Side-chain changes in an antibody Fv modelled against a DUF4325 protein

The target is a DUF4325 domain-containing protein from Methanosphaera sp. rholeuAM74.

Target sequence: MTIELKIVNYLDEYLISDKMAIALFNQIKNISDEKIIFDFTDVKHITPDFATQYVFIRENMAKNIEEINLTEEQKAIFMIAKIEL

Starting Fv, numbered sequentially along each chain: VH: QVQLVQSGAEVKKPGASVKVSCKASGYTYSNKRFNWVRQAPGQGLEWMGWIDSHYGLTNYAQKVQGRVTMTADTSTSTAYMDLRSLRSDDTAVYYCARLLFYEDGNVLYFRIVWGQGTTVTVSS VL: DIVMTQTPLSLSVTPGQPASISCKSSQSLVDDKDYIPLYWYLQKPGQPPQLLIYEASIRVSGVPDRFSGSGSGTDFTLKISRVEAEDVGIYYCMQPFQNRRTFGQGTKVEIK

The predicted pose of the binder on its target:
Amino acid sequence: MTIELKIVNYLDEYLISDKMAIALFNQIKNISDEKIIFDFTDVKHITPDFATQYVFIRENMAKNIEEINLTEEQKAIFMIAKIEL
Amino acid sequence: QVQLVQSGAEVKKPGASVKVSCKASGYTYSNKRFNWVRQAPGQGLEWMGWIDSHYGLTNYAQKVQGRVTMTADTSTSTAYMDLRSLRSDDTAVYYCARLLFYEDGNVLYFRIVWGQGTTVTVSS
Amino acid sequence: DIVMTQTPLSLSVTPGQPASISCKSSQSLVDDKDYIPLYWYLQKPGQPPQLLIYEASIRVSGVPDRFSGSGSGTDFTLKISRVEAEDVGIYYCMQPFQNRRTFGQGTKVEIK
Repeated sequence: MTIELKIVNYLDEYLISDKMAIALFNQIKNISDEKIIFDFTDVKHITPDFATQYVFIRENMAKNIEEINLTEEQKAIFMIAKIEL
Repeated sequence: QVQLVQSGAEVKKPGASVKVSCKASGYTYSNKRFNWVRQAPGQGLEWMGWIDSHYGLTNYAQKVQGRVTMTADTSTSTAYMDLRSLRSDDTAVYYCARLLFYEDGNVLYFRIVWGQGTTVTVSS
Repeated sequence: DIVMTQTPLSLSVTPGQPASISCKSSQSLVDDKDYIPLYWYLQKPGQPPQLLIYEASIRVSGVPDRFSGSGSGTDFTLKISRVEAEDVGIYYCMQPFQNRRTFGQGTKVEIK
């Protein structure tokens, strides 16, 4: 099953802190769907603290997470946040 | 300026353990994940694992799974790598490393900071 | 584990000439349509590694444009259009898949 969730309905237009990434994933941890789609429509800014924590949590989850409606700037932020050693 | 300072060189016998420390200093606050990479003499790089000090989560390379424990002390900004049941092929330089993320305007940048390395020699 | 195989293992290059390093993965490195998880590192003599290229083809800020990366799937290439003395060292490809991070064997580049 797949569920689509609009980020600004769960958080804010400004994704500033690692605590916000934690809060997002805590809100969805009991969802039974195997695939979750996060819709980034109306998100205005994403900071490094949010992006790195988001990627960290997502990479350590069993669920399939997909992001949609990212701006090109937001795609670049997440691309850099995925960098590993 | 962000710096990673590692503990000094160690000489160990087969079957012993070694604990290497990595202290982060020289900046206010950021991502607390520490990576460990080793390099045997004349050999390539080998990733060993990471620890996220904020959550205490770890991820170990398969080759060292069961022999390694990574810990962190957030109050001192120090990560530790404990490798047990040492063998001669564990002789290597052990590096810790961190990714730092920062922004300038709307552009995200990153930098990798490496520790100076810790030589561990395992010999009888 | 994903095996990363580099060729050649050693290059001896006349200054100003091009160099090309191949990296092949034992399985496809396609994560999703926006990400190719393949990195290139340079380790200069006596130094820790430094990242040159991420996402198979994107240069890290400050890396000269004579370095270029390309490829997808299982086949990746690092090119140096004109090798300089400061480019000597060992080049590694690396894939960062969770719990399975592996480096290639390294390619030593030296000036002849």

All structures and binding effects here are computed, and none has been measured.

Changing heavy-chain Leu99 to Tyr and Phe101 to Trp is predicted to weaken binding. In the starting design, Leu99 rests against target Ile83, and Phe101 against target Pro48, Thr52, Ile80 and Ala81. The variant cannot be placed reliably on the target. Two larger rings may crowd this mostly nonpolar surface, though either change could be responsible.

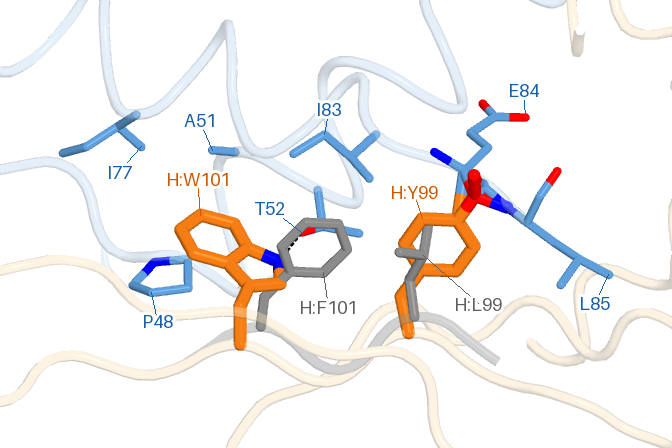
Heavy-chain Leu99 to Tyr and Phe101 to Trp near target Pro48, Thr52 and Ile83, with old side chains gray, new ones orange and target residues blue. Here and below, any dashes link polar atoms that lie close in one sampled model; the text goes by what most predictions agree on, which may be fewer bonds.

Heavy-chain His54 to Phe with light-chain Tyr35 to Phe leaves predicted affinity about the same. Phe54 makes fuller contact with target Ile22, but heavy-chain Tyr55 loses that residue. Light-chain position 35 gives up target Lys82 and only grazes Met79. The gains and losses may cancel, and the starting sequence remains the working design.

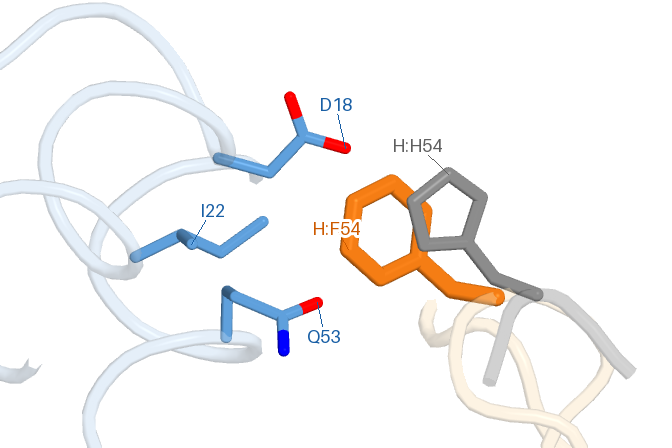
Heavy-chain His54 to Phe, with target Asp18, Ile22 and Gln53.

Heavy-chain Leu108 to Trp is predicted to strengthen binding. The indole keeps leucine's contacts with target Pro48 and Ile77 but loses Ile80. Elsewhere, heavy-chain Tyr29 reaches target Asp49, Asn31 reaches Thr52, and His54 hydrogen-bonds to Asp18, while some contacts with target Phe56 and Ile22 disappear. The benefit may come from the Fv settling differently around the broad ring. This becomes the working design.

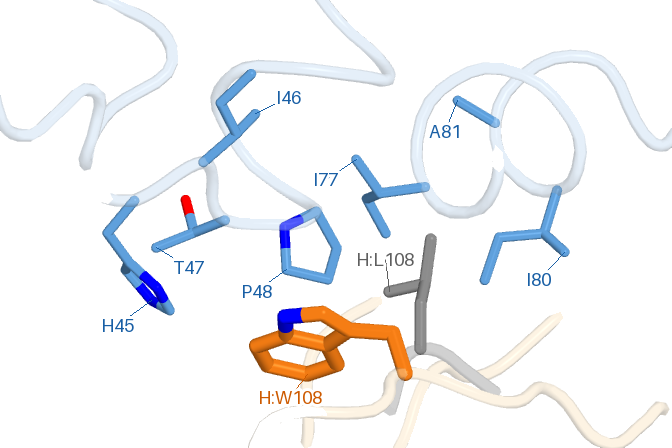
Heavy-chain Leu108 to Trp, with target Pro48, Ile77 and Ile80.

With light-chain Tyr54 to Trp, predicted binding hardly moves. Tyrosine at this framework position touches target Ile83, and tryptophan spreads over Met79 and Ile80 as well. The larger ring fits, but extra contact alone is evidently not enough, and Tyr54 stays.

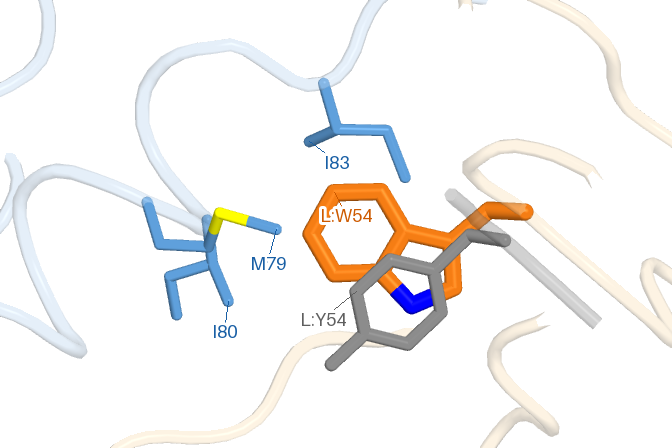
Light-chain Tyr54 to Trp, with target Met79, Ile80 and Ile83.

Heavy-chain Leu99 to Phe gives a predicted loss. Leucine lies against target Ile83, whereas the phenylalanine variant has no dependable bound arrangement. Both side chains are hydrophobic, so shape or size is the likely problem, consistent with the earlier variant containing Tyr99.

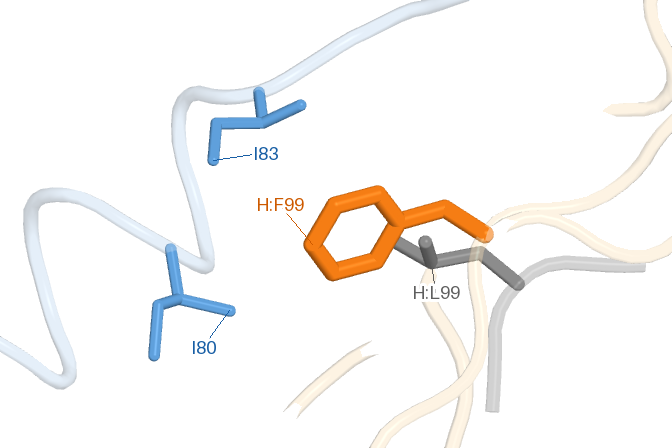
Heavy-chain Leu99 to Phe, with target Ile80 and Ile83.

Combining heavy-chain Tyr27 to Val with light-chain Tyr39 to Asn has no clear predicted effect. Tyr27 only brushes target Asp49, and valine makes no lasting contact. Asn39 keeps the hydrogen bond to the backbone of target Glu84 without the ring's packing. Neither tyrosine looks essential, but the pair is not adopted.

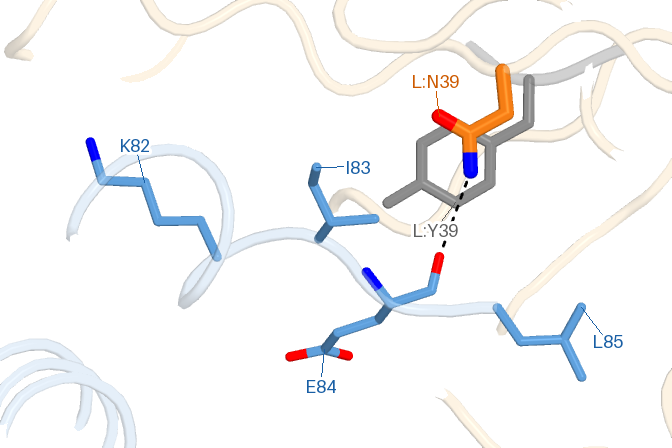
Light-chain Tyr39 to Asn, with target Lys82, Ile83, Glu84 and Leu85.

Light-chain Lys33 to Arg is predicted to bind about as tightly as the working design. Both side chains hydrogen-bond to the backbone of target Ile65 and sit near the positive target Arg58. Arginine adds contact with Arg58 but preserves the unfavorable charge pairing, which may explain the lack of benefit. Lys33 stays.

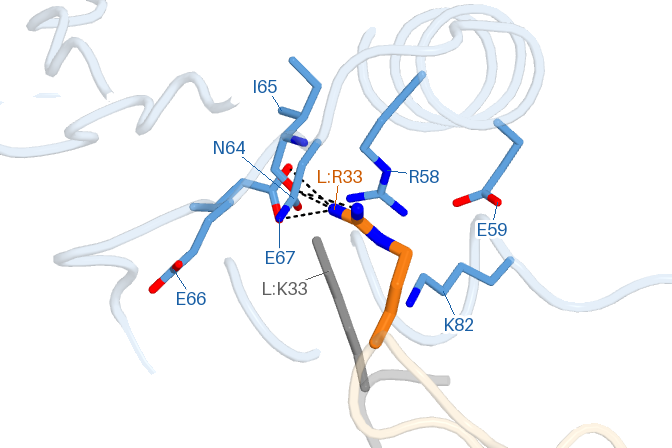
Light-chain Lys33 to Arg, with target Arg58 and Ile65.

Heavy-chain Tyr55 to Gln and Ile112 to Asn together leave predicted binding essentially level. Gln55 loses tyrosine's hydrogen bond and most of its contact with target Gln53. Asn112 trades nonpolar contact with target Leu85 for a hydrogen bond to its backbone, which light-chain Tyr41 now also engages in place of Arg101. The new polar contacts may offset the losses, and neither change is kept.

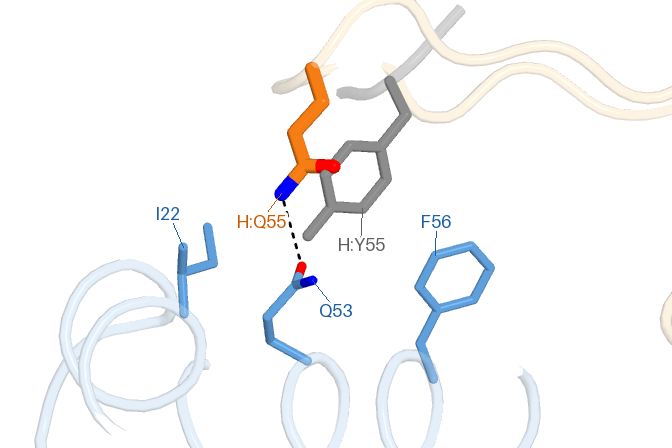
Heavy-chain Tyr55 to Gln, with target Ile22, Gln53 and Phe56.

Light-chain Glu55 to Asp makes little difference to predicted affinity. Either acid only skims target Met79, so shortening the side chain has little to disturb. The working design keeps Glu55.

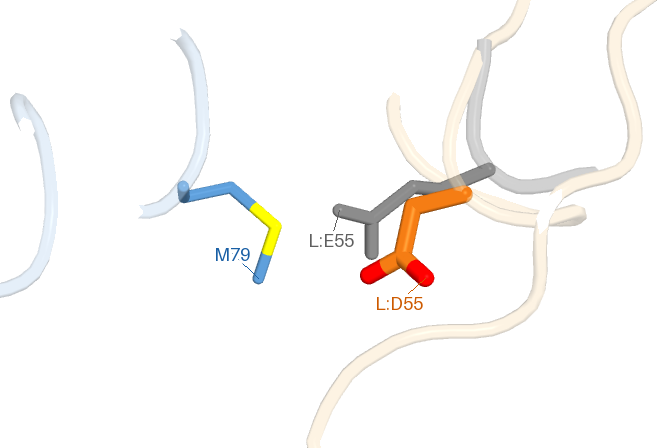
Light-chain Glu55 to Asp, with target Met79.

Predicted affinity falls with heavy-chain Phe110 to Ile plus Ile112 to Val. Phe110 covers target Ile80 and Ile83, and Ile112 meets target Leu85. With both made smaller, the modelled placement of the Fv becomes uncertain. The hydrophobic patch may be underfilled, although the two effects cannot be separated.

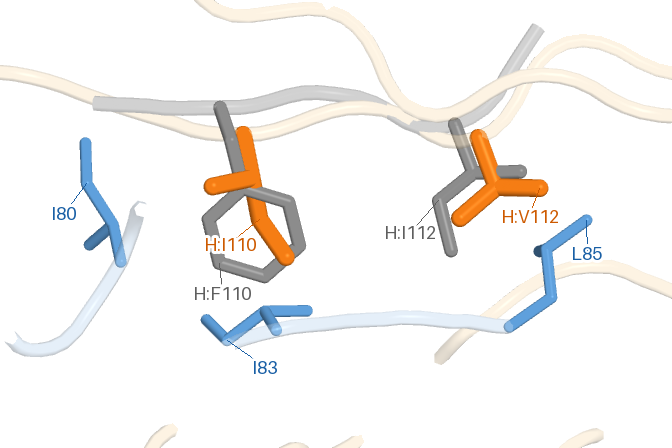
Heavy-chain Phe110 to Ile and Ile112 to Val, with target Ile80, Ile83 and Leu85.

Heavy-chain His54 to Lys with light-chain Tyr39 to Leu brings a predicted gain. Lysine turns a hydrogen bond with target Asp18 into a salt bridge. Leu39 loses the backbone hydrogen bond to target Glu84 and scarcely reaches that residue, while heavy-chain Phe101 picks up target Ile77. The charge pair is a plausible cause, but neither change is tested alone. Both enter the working design.

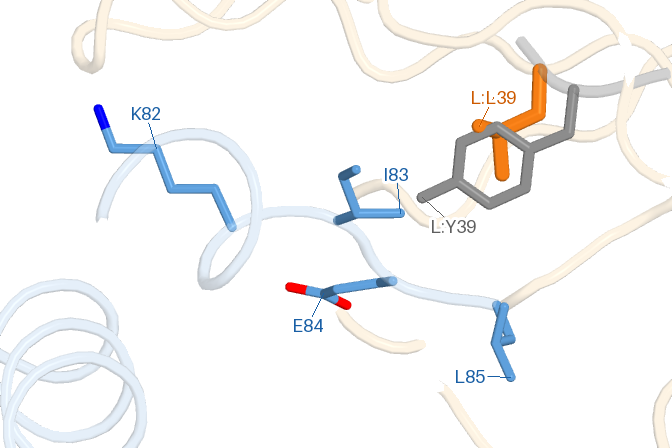
Light-chain Tyr39 to Leu, with target Lys82, Ile83, Glu84 and Leu85.

Heavy-chain Asn106 to His and Ile112 to Leu are predicted to weaken binding sharply. His106 loses asparagine's contact with target Glu73, while Leu112 still meets target Leu85. Heavy-chain Phe101 leaves target Ala81 and light-chain Pro96 leaves Glu84, though other contacts form. Altered CDR-H3 shape could matter, but the contacts do not explain so large a loss.

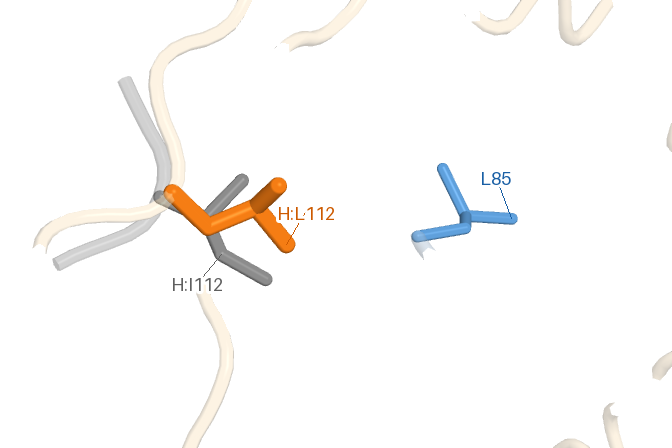
Heavy-chain Ile112 to Leu, with target Leu85.

The variant with heavy-chain Tyr55 to Leu and light-chain Tyr54 to Leu is predicted to bind more weakly. In the working design, Tyr55 now hydrogen-bonds to target Asp18. Leucine cannot do that and lies against target Phe56 instead. Light-chain Leu54 retains target Met79 and Ile83, so the missing hydrogen bond is the more visible suspect, though both changes may contribute.

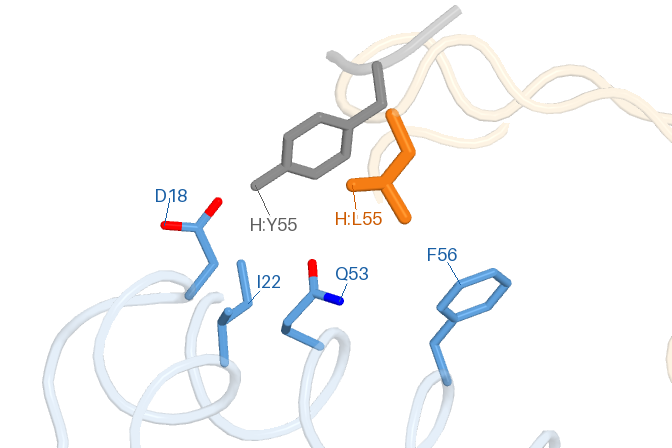
Heavy-chain Tyr55 to Leu, with target Asp18, Ile22, Gln53 and Phe56.

Heavy-chain Tyr55 to Asn on its own lowers predicted affinity. Asparagine is polar but probably too short to reach target Asp18, and it finds no steady partner. Contacts with target Ile77 and Met79 also go. Glutamine was tolerated here in an earlier pair, when Tyr55 faced target Gln53, so tyrosine's value may depend on its bond to Asp18.

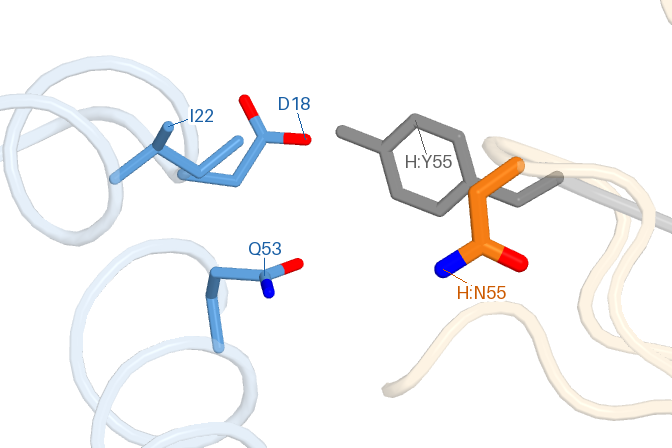
Heavy-chain Tyr55 to Asn, with target Asp18, Ile22 and Gln53.

Heavy-chain Lys32 to Arg is predicted to strengthen binding greatly. Lysine makes only glancing contact with target Asp49, whereas arginine hydrogen-bonds to target Gln53, and heavy-chain Phe101 loses target Thr52. The charge is unchanged, so the guanidinium group's reach and geometry probably matter, although one hydrogen bond may not explain the whole gain. Arg32 joins the working design.

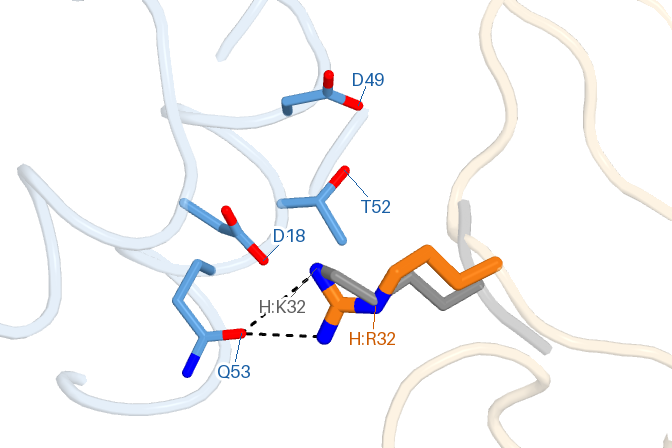
Heavy-chain Lys32 to Arg, with target Asp18, Asp49, Thr52 and Gln53.

Heavy-chain Leu99 to Lys with light-chain Lys33 to Arg produces a large predicted loss. Lys99 replaces nonpolar contact with target Ile83 with hydrogen bonds to the backbone of Ile80, Ala81 and Ile83. Light-chain Arg33 reaches the backbone of target Ile65, close to the like-charged Arg58. That change was neutral in an earlier design, which points toward Lys99. Burying its charge may cost more than the hydrogen bonds return.

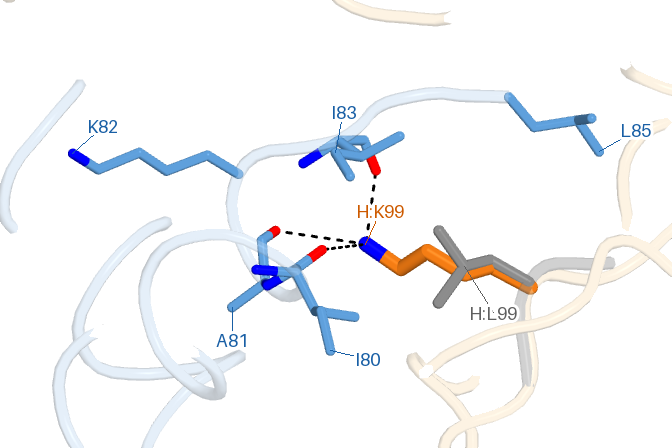
Heavy-chain Leu99 to Lys, with target Ile80, Ala81 and Ile83.

Predicted binding weakens with heavy-chain Arg33 to Tyr. Arginine forms a salt bridge with target Glu84, while the neutral ring only brushes target Phe56. Losing the charge pair is the likely cause, so Arg33 stays.

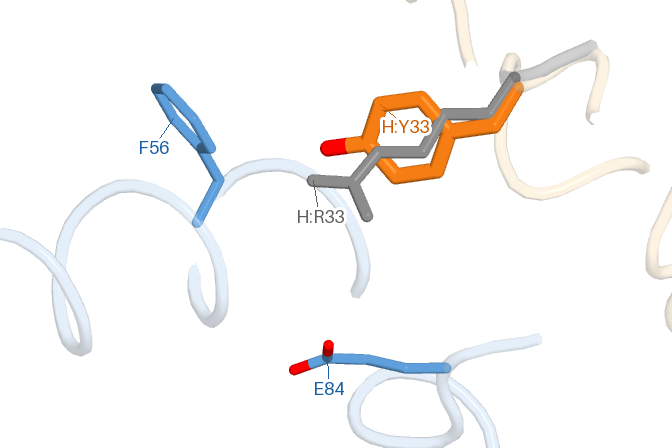
Heavy-chain Arg33 to Tyr, with target Phe56 and Glu84.

The best design overall carries heavy-chain Lys32 to Arg, His54 to Lys and Leu108 to Trp, plus light-chain Tyr39 to Leu. It is predicted to bind much more tightly than the starting design, and its interface is modelled with confidence.

Final sequence: VH: QVQLVQSGAEVKKPGASVKVSCKASGYTYSNRRFNWVRQAPGQGLEWMGWIDSKYGLTNYAQKVQGRVTMTADTSTSTAYMDLRSLRSDDTAVYYCARLLFYEDGNVWYFRIVWGQGTTVTVSS VL: DIVMTQTPLSLSVTPGQPASISCKSSQSLVDDKDYIPLLWYLQKPGQPPQLLIYEASIRVSGVPDRFSGSGSGTDFTLKISRVEAEDVGIYYCMQPFQNRRTFGQGTKVEIK

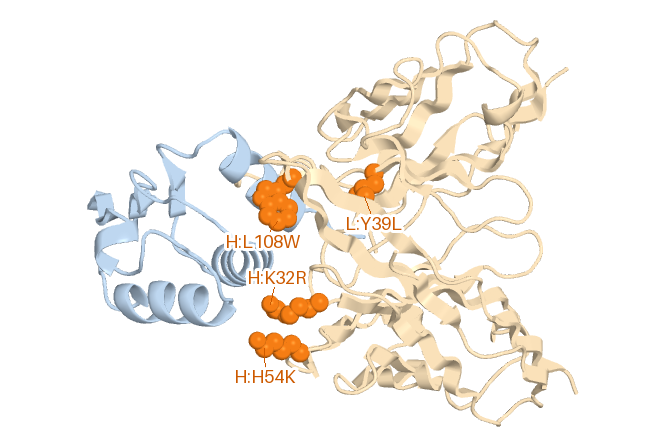
The whole final complex, with the target pale blue, the binder pale orange and side chains that differ from the start as orange spheres.

The predictions favor closely fitted hydrophobic side chains against target Pro48, Ile77, Ile80, Ile83 and Leu85. CDR-H3 supplies these through heavy-chain Leu99, Phe101, Trp108, Phe110 and Ile112. Position 108 benefits from tryptophan, which in the final model also hydrogen-bonds to target Glu73, whereas position 99 does best with the compact leucine.

Around that patch, the predictions favor long polar side chains with specific partners. Heavy-chain Arg32 reaches target Gln53, heavy-chain Lys54 and Tyr55 share target Asp18, and heavy-chain Arg33 and light-chain Arg101 both pair with target Glu84.

They argue against a ring or a charge at heavy-chain position 99, shrinking positions 110 and 112 together, combining His106 with Leu112, and giving up the polar contacts to target Asp18 or the Arg33 salt bridge. Conservative changes at light-chain positions 33, 54 and 55 bring no predicted advantage, even when they add contact.